Fitting a Minibinder to a VOC Domain Protein

A surface that sets greasy side chains beside acidic ones poses a chemical problem: a binder has to cover the nonpolar groups without leaving nearby charges stripped of water and unpaired. The target here, a VOC domain-containing protein from Pseudomonadota, offered such a surface along one helix and the neighboring loops and strands. All structures and changes in binding described below were predicted by computation, not observed in experiments.

The target sequence was: MIRAITEVGVAVHDLDAATRLLTQRLGAVPGPVQRFDPYGMEFCMCRVGNVDFELMAPTSGEGVIARFLARHGEGIHHIGFAVDDVAMTQLELGAQGLGFVDAQPRTARFLVKDFGGKVFDTECDFAFTQPKSLLNILVEFIEYPPGYELGSPLSAGPTRKQAP

The starting binder, 92 residues long, was: GKKEIIKEYFRDNSKELFKLLSELDKKIRKKFIRVLLRYGLDNAEKIEKFIEEKVDIFLKQADSDKDFKILKKLFKLLKKFSKEIRKIEEAA

Modelled complex:
């Protein structure tokens, strides 16, 4: 089951400059910089209200983000939804005709900070859809660890702080 | 074409599949779905191969009578799906 939008992925040239821009212009609260080598990128979750902007910058001239920037410039790369079970979501939506990039969900280890301030160092399962099957929108389904607290309107203000 | 009809069959007939999967222990469910997705559901031969190669493996891995019974129902349902899809594939 889809629970919420939790992130908007944004491709950027310079991670530090983009993080400062969102902090200064939108009151974003940045998390730690992390790397995801399979995509050749570094990223930072910048929290605005009840959603994170995942700012993604390439770490080399090759990779998913580098190619996106070369083709499109800076901008929205994907929209991420929290789901209860990503394997079940992929099976259910695939049965309804939605295309997925991979045959099965991927698993990778991340630091994730919930909207209650709790930090998890854990494996997360995720799956990307094929844009062709969904209005040319790249969608990511993300399964967070048990006990992860999603954002809510009452707790989503710009004054909300993240642990370092 | 036949591919669209097979997709429509799954869209219309998968409710019990998802109910049974949701009742499995989460660890077994995730493994089952991941392997099923790897084989694929888009034709009868793929479903039949999954059943043939995996039925005994999954039944041996069940830790409880509940999960064992659910897995048996799942494989029985998948066998039903493969038969119905084969009818679609063999239609003139």
């Amino acid at each position: 089951m889809i629970r919420a939008i939790t992130e908007v992925g944004v491709a950027v040239h310079d991670l530090d400059a983009a993080t400062r821009l969102l902090t200064q212009r939108l009151g974003a609260v940045p998390g730690p910089v992390q790397r995801f080598d399979p995509y050749g990128m570094e990223f930072c979750m910048c929290r605005v209200g009840n959603v994170d902007f995942e700012l993604m910058a390439p770490t080399s001239g090759e990779g998913v983000i580098a190619r996106f920037l070369a083709r499109h410039g800076e901008g929205i790369h994907h929209i991420g939804f929290a789901v209860d079970d990503v394997a079940m979501t992929q099976l259910e939506l695939g049965a309804q005709g939605l295309g997925f990039v991979d045959a099965q969900p991927r698993t990778a280890r991340f630091l994730v900070k919930d909207f209650g301030g709790k930090v998890f160092d854990t494996e997360c399962d995720f799956a990307f859809t094929q844009p062709k099957s969904l209005l040319n929108i790249l969608v990511e389904f993300i399964e967070y660890p048990p006990g992860y607290e999603l954002g809510s309107p009452l707790s989503a203000g710009p004054t909300r702080k993240q642990a370092p | 074409g036949k591919k669209e009809i097979i997709k429509e069959y799954f869209r219309d007939n998968s409710k019990e599949l998802f109910k049974l999967l949701s009742e499995l222990d989460k660890k077994i469910r995730k493994k089952f779905i991941r392997v099923l997705l790897r084989y694929g559901l888009d034709n009868a031969e793929k479903i039949e191969k999954f059943i043939e190669e995996k039925v005994d493996i999954f039944l041996k891995q069940a830790d409880s009578d509940k999960d064992f019974k659910i897995l048996k129902k799942l494989f029985k349902l998948l066998k039903k799906f493969s038969k119905e899809i084969r009818k679609i594939e063999e239609a003139a």

The binder's first helix laid F18 and L21 against the target helix, which carried M88, L91, E92 and A95. Its second helix added I33 and L37 to this packing, while K26, R29, K30 and R34 formed salt bridges among the target's D85, D125 and E143. Each variant was built on the best design so far, called the template, and compared with it.

The first variant, S22→Y/R38→N, looked like an improvement in predicted binding. Serine 22 had only grazed the target's M88, whereas tyrosine packed against M88 and E92 and hydrogen-bonded to E92. A ring tipped with a hydroxyl suits such a border between nonpolar and charged surface. Position 38 just brushed the target's Q104 before and after, so tyrosine was the likelier contributor, although it was not tested alone. Both mutations entered the template.

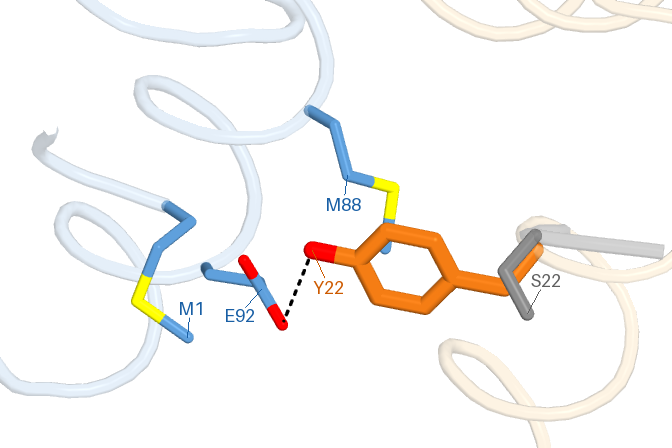
S22→Y beside the target's M1, M88 and E92, with the old side chain in gray, the new one in orange and target residues in blue. Throughout, dashed lines are the polar contacts of just the one model drawn; the text follows the consensus of the predictions, so the two can differ.

The outcome of K7→Q/F81→M for modelled engagement of the target was an improvement. Lysine 7 had scarcely reached the target's A95. Glutamine hydrogen-bonded to the backbone of G94 and A95 and packed on G97, plausibly because an amide can satisfy the free carbonyls at the end of a helix. The binder's R11 also gained a backbone hydrogen bond to A95, while position 81 made no lasting contact with either side chain. Both mutations were carried forward.

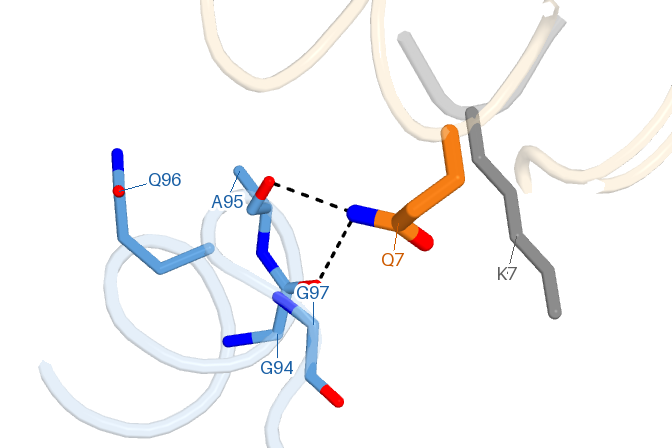
K7→Q beside the target's G94, A95, Q96 and G97.

K26→M/R29→G amounted to a large downgrade in predicted binding and was discarded. Lysine 26 had paired with the target's E143 and hydrogen-bonded to the backbone of D84, and arginine 29 had paired with D85. Neither replacement held on to the target, and the hydrogen bonds from the binder's Q7 and R11 vanished too. Lost charge pairing was a likely cause, though glycine may also have loosened the helix.

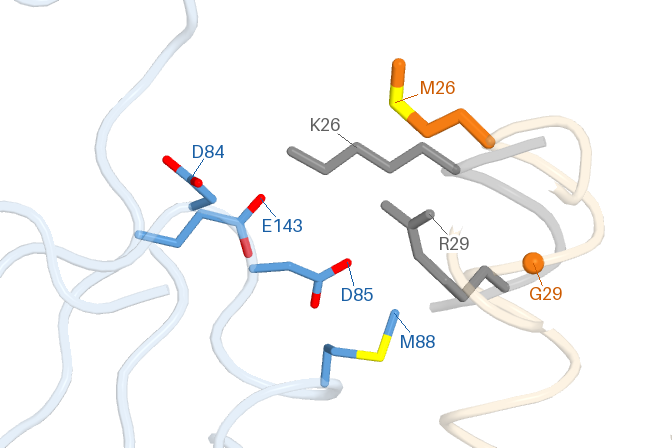
K26→M/R29→G near the target's D84, D85, M88 and E143.

The L21→Y/R34→H mutant looked like a long step backward in the model. Tyrosine 21 kept leucine's contact with the target's M88 and added a hydrogen bond to D85. Arginine 34, however, had bridged to the target's D125 and hydrogen-bonded to T107 and the P105 backbone, while the shorter, mostly neutral histidine bonded only to Q104. The binder's Q7 and R11 again lost their hydrogen bonds. The template was retained.

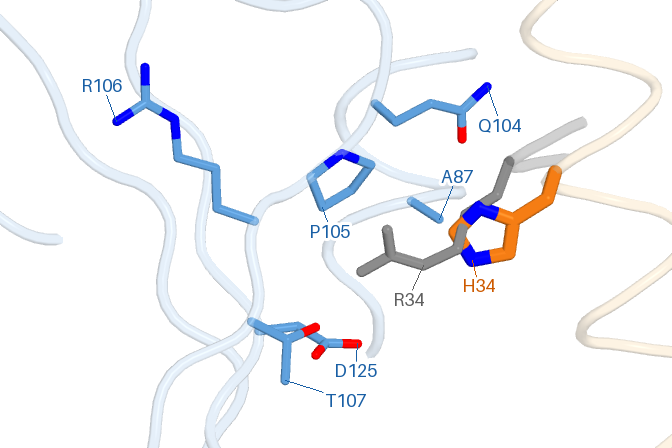
R34→H among the target's Q104, P105, T107 and D125.

For Q7→E/R29→Y, the predicted outcome was a heavy loss, and neither mutation was kept. The variant could not be placed reliably on the target, so its contacts were unknown. Chemically, glutamate could not donate the hydrogen bonds that glutamine had offered the target's backbone, and tyrosine could not replace arginine's salt bridge to D85. Either defect might have been responsible.

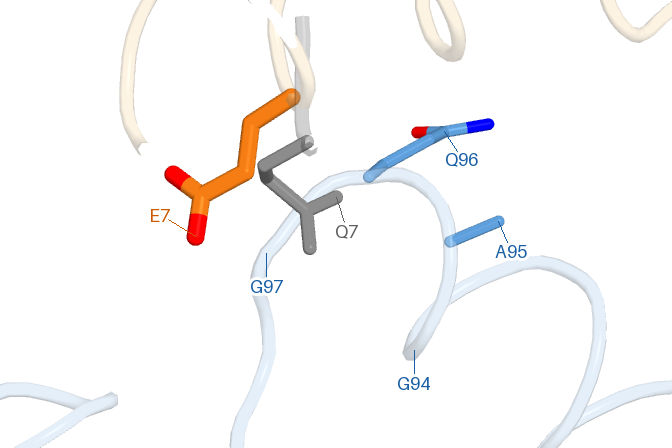
Q7→E by the target's G94, A95, Q96 and G97.

F18→Y/R29→M was a downgrade to computed binding. Phenylalanine 18 had packed on the target's M88, L91 and E92, and tyrosine kept only the latter two. Methionine 29 lay against the target's D85 and M88 but offered the aspartate no countercharge. Both mutations were set aside.

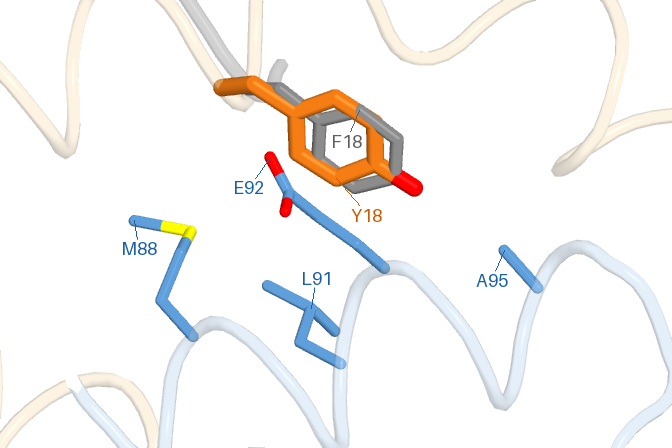
F18→Y against the target's M88, L91, E92 and A95.

The F18→M/L21→F mutant looked like a step backward in predicted affinity and was not adopted. Methionine 18 touched the same target residues as phenylalanine had, and phenylalanine 21 added L91 to its contact with M88. Yet the binder's Y22 lost its hold on E92, and R11 lost its backbone bond. Reshaping the nonpolar cluster may have displaced its neighbors.

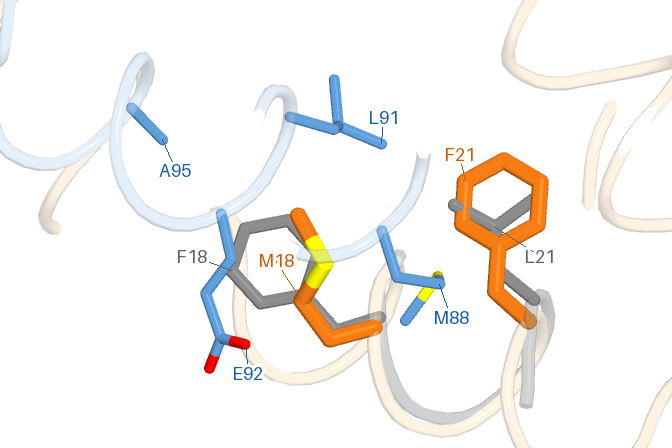
F18→M/L21→F facing the target's M88, L91, E92 and A95.

The outcome of K30→N/L41→N was essentially no change in modelled binding, so the template stood. Lysine 30 had bridged to the target's D125 and E143, whereas asparagine only skimmed D85 and A87. Position 41, in a binder loop, remained at the fringe of the target's L91. The lysine's salt bridges were apparently dispensable here, perhaps because the binder's K26 and R34 served the same two acids.

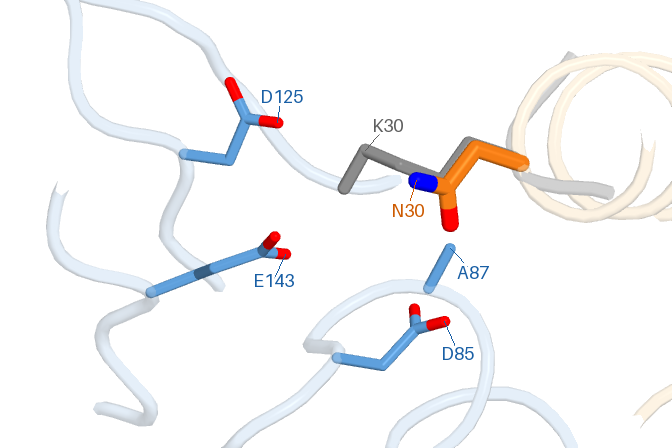
K30→N near the target's D85, A87, D125 and E143.

R11→Y/F18→T was predicted to be a severe downgrade and was rejected. Tyrosine 11 packed on the target's A95 and Q96 but lacked the backbone hydrogen bond seen with arginine. Threonine 18 no longer reached the target's L91, and the binder's Y22 came away from E92. A small polar side chain probably covered this patch poorly.

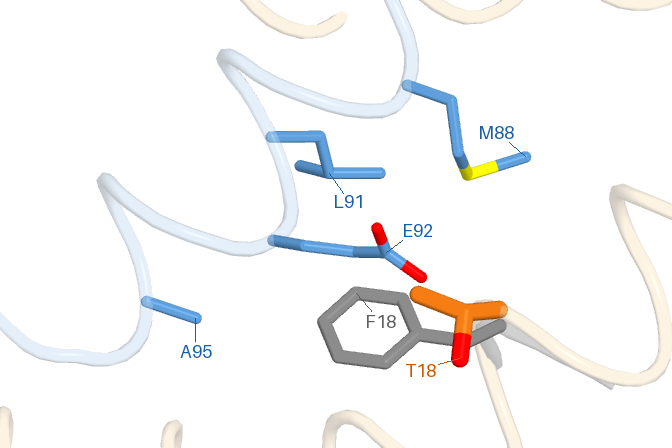
F18→T opposite the target's M88, L91, E92 and A95.

In the model, the K30→N/R34→L mutant looked like a major setback, and it was dropped. Asparagine 30 again gave up both salt bridges, while leucine 34 kept only arginine's packing on the target's P105. Since K30→N had been tolerated in another pairing, suspicion fell on the loss of R34, or on removing both partners of the target's D125 at once.

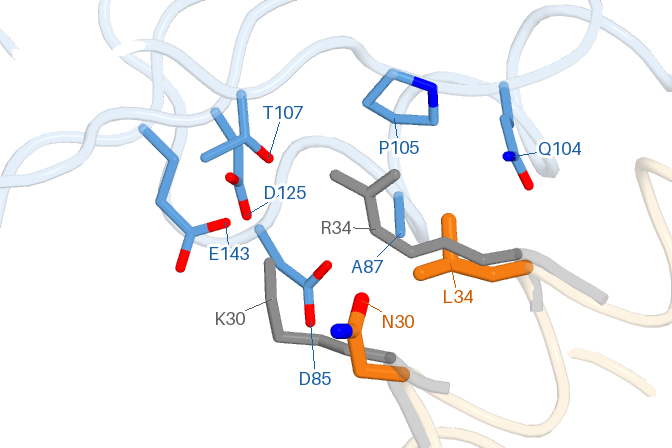
K30→N/R34→L near the target's P105, T107, D125 and E143.

The computed outcome of F18→M/Y22→W was a loss, leaving the template unchanged. Methionine again preserved the contacts of position 18. Tryptophan 22 lay on the target's M1, D85 and M88 and gave up tyrosine's hydrogen bond to E92, while the binder's K26 let go of D84 and D85. The larger ring may have traded a specific polar contact for less useful bulk.

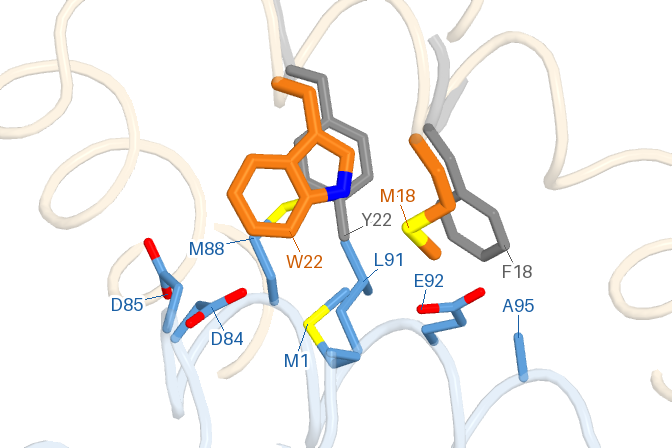
F18→M/Y22→W with the target's M1, D85, M88, L91 and E92.

F10→S/F18→N came out as a steep downgrade in expected binding and was discarded. Position 10 lost its faint contact with the target's A95. Asparagine 18 hydrogen-bonded to the target's E92 but left L91, and the hydrogen bonds from the binder's Q7 and R11 disappeared. Removing two aromatic rings may have disturbed the seating of the first helix.

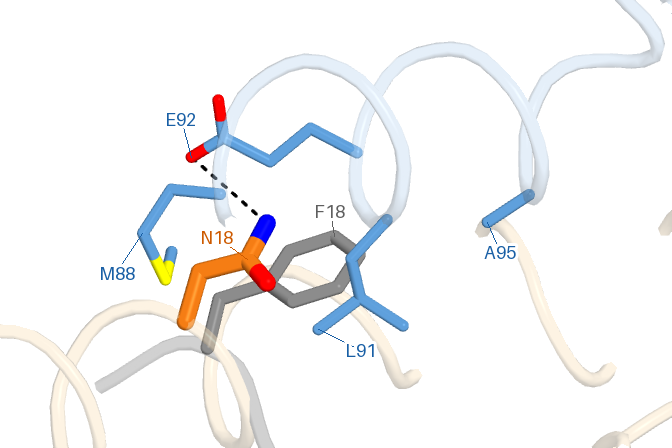
F18→N beside the target's M88, L91, E92 and A95.

The single mutant F18→L looked like a step backward in predicted binding, so phenylalanine stayed. Leucine still touched the target's M88, L91 and E92, although the binder's Y22 and K26 lost packing on E92 and D85, respectively. This variant isolated position 18 and suggested that nonpolar character was not enough: the broad, flat ring probably fitted better.

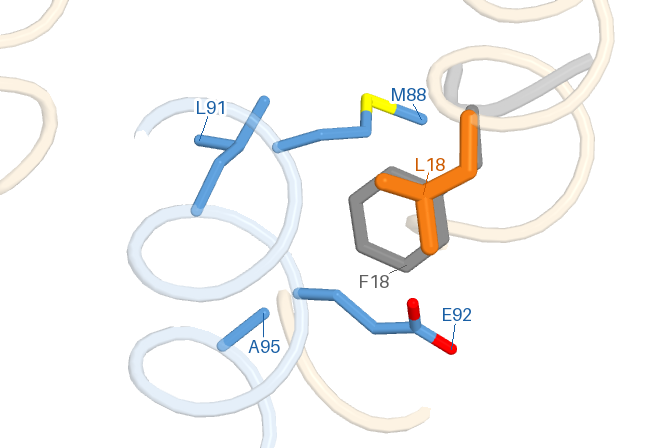
F18→L against the target's M88, L91, E92 and A95.

The predicted outcome of K30→Y/I33→M was a large loss, and the pair was rejected. No trustworthy binding arrangement emerged. Lysine 30 had faced two target acids, and isoleucine 33 had packed on A87, M88 and L91. Because losing the lysine's charge had once been tolerated, crowding by the ring or the longer methionine was a reasonable guess.

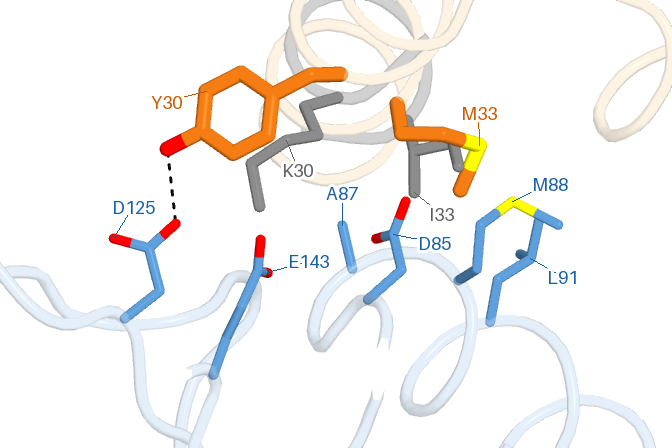
K30→Y/I33→M near the target's A87, M88, L91, D125 and E143.

Q7→S/R34→S was a downgrade to modelled binding and was not kept. Serine 7 hardly touched the target's A95, and serine 34 made a hydrogen bond to Q104 in place of arginine's bonds to P105, T107 and D125. Both serines seemed too short to reach the former partners.

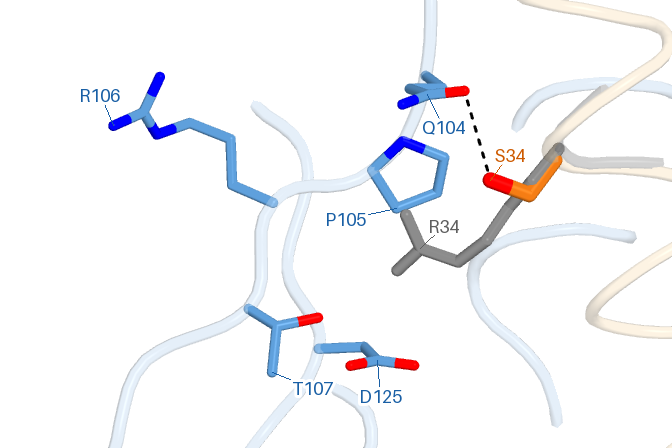
R34→S by the target's Q104, P105, T107 and D125.

The I33→V mutant looked like an improvement in predicted binding and became the template. Valine, one carbon smaller, packed on the same target residues, A87, M88 and L91. The binder's R29 gained packing on M88, while K26 lost its packing on D85. These contacts did not clearly explain the gain, although a smaller side chain may have let the helices settle together more easily.

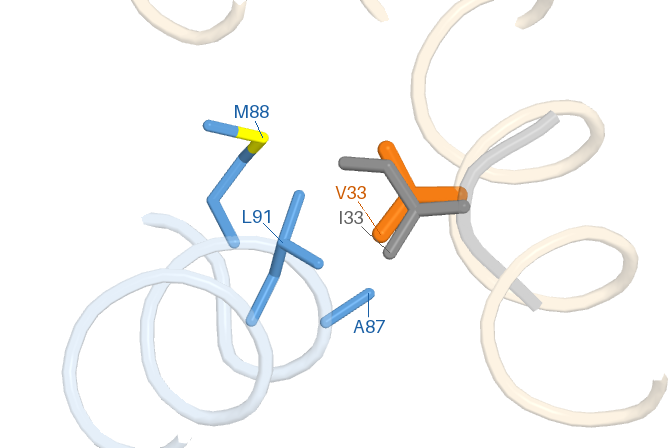
I33→V against the target's A87, M88 and L91.

This template, carrying K7→Q/S22→Y/I33→V/R38→N/F81→M, was the best design overall. Its interface was modelled with confidence, and it was predicted to bind far better than the starting design.

Its sequence was: GKKEIIQEYFRDNSKELFKLLYELDKKIRKKFVRVLLNYGLDNAEKIEKFIEEKVDIFLKQADSDKDFKILKKLFKLLKKMSKEIRKIEEAA

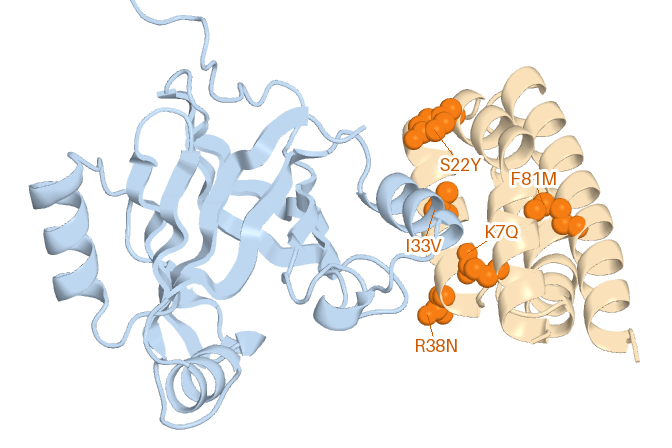
The whole final complex, with the target in pale blue, the binder in pale orange and the side chains that differ from the start as orange spheres.

The predictions favored a binder that covered the target's M88 and L91 with well-fitted nonpolar groups: phenylalanine at 18 and a compact valine at 33, flanked by the leucines at 21 and 37. Around that core, the preferred designs had tyrosine at 22 to reach the target's E92 and glutamine at 7 to bond with the backbone of G94 and A95. They kept lysine at 26 for the target's E143, arginine at 29 for D85 and arginine at 34 for D125 and the P105 backbone, while the charge at 30 appeared less important. Much of this evidence came from paired mutations, but it argued against replacing F18, removing the positive charge at 26, 29 or 34, putting an acid at 7, or adding bulk around the nonpolar core merely to touch more of the target.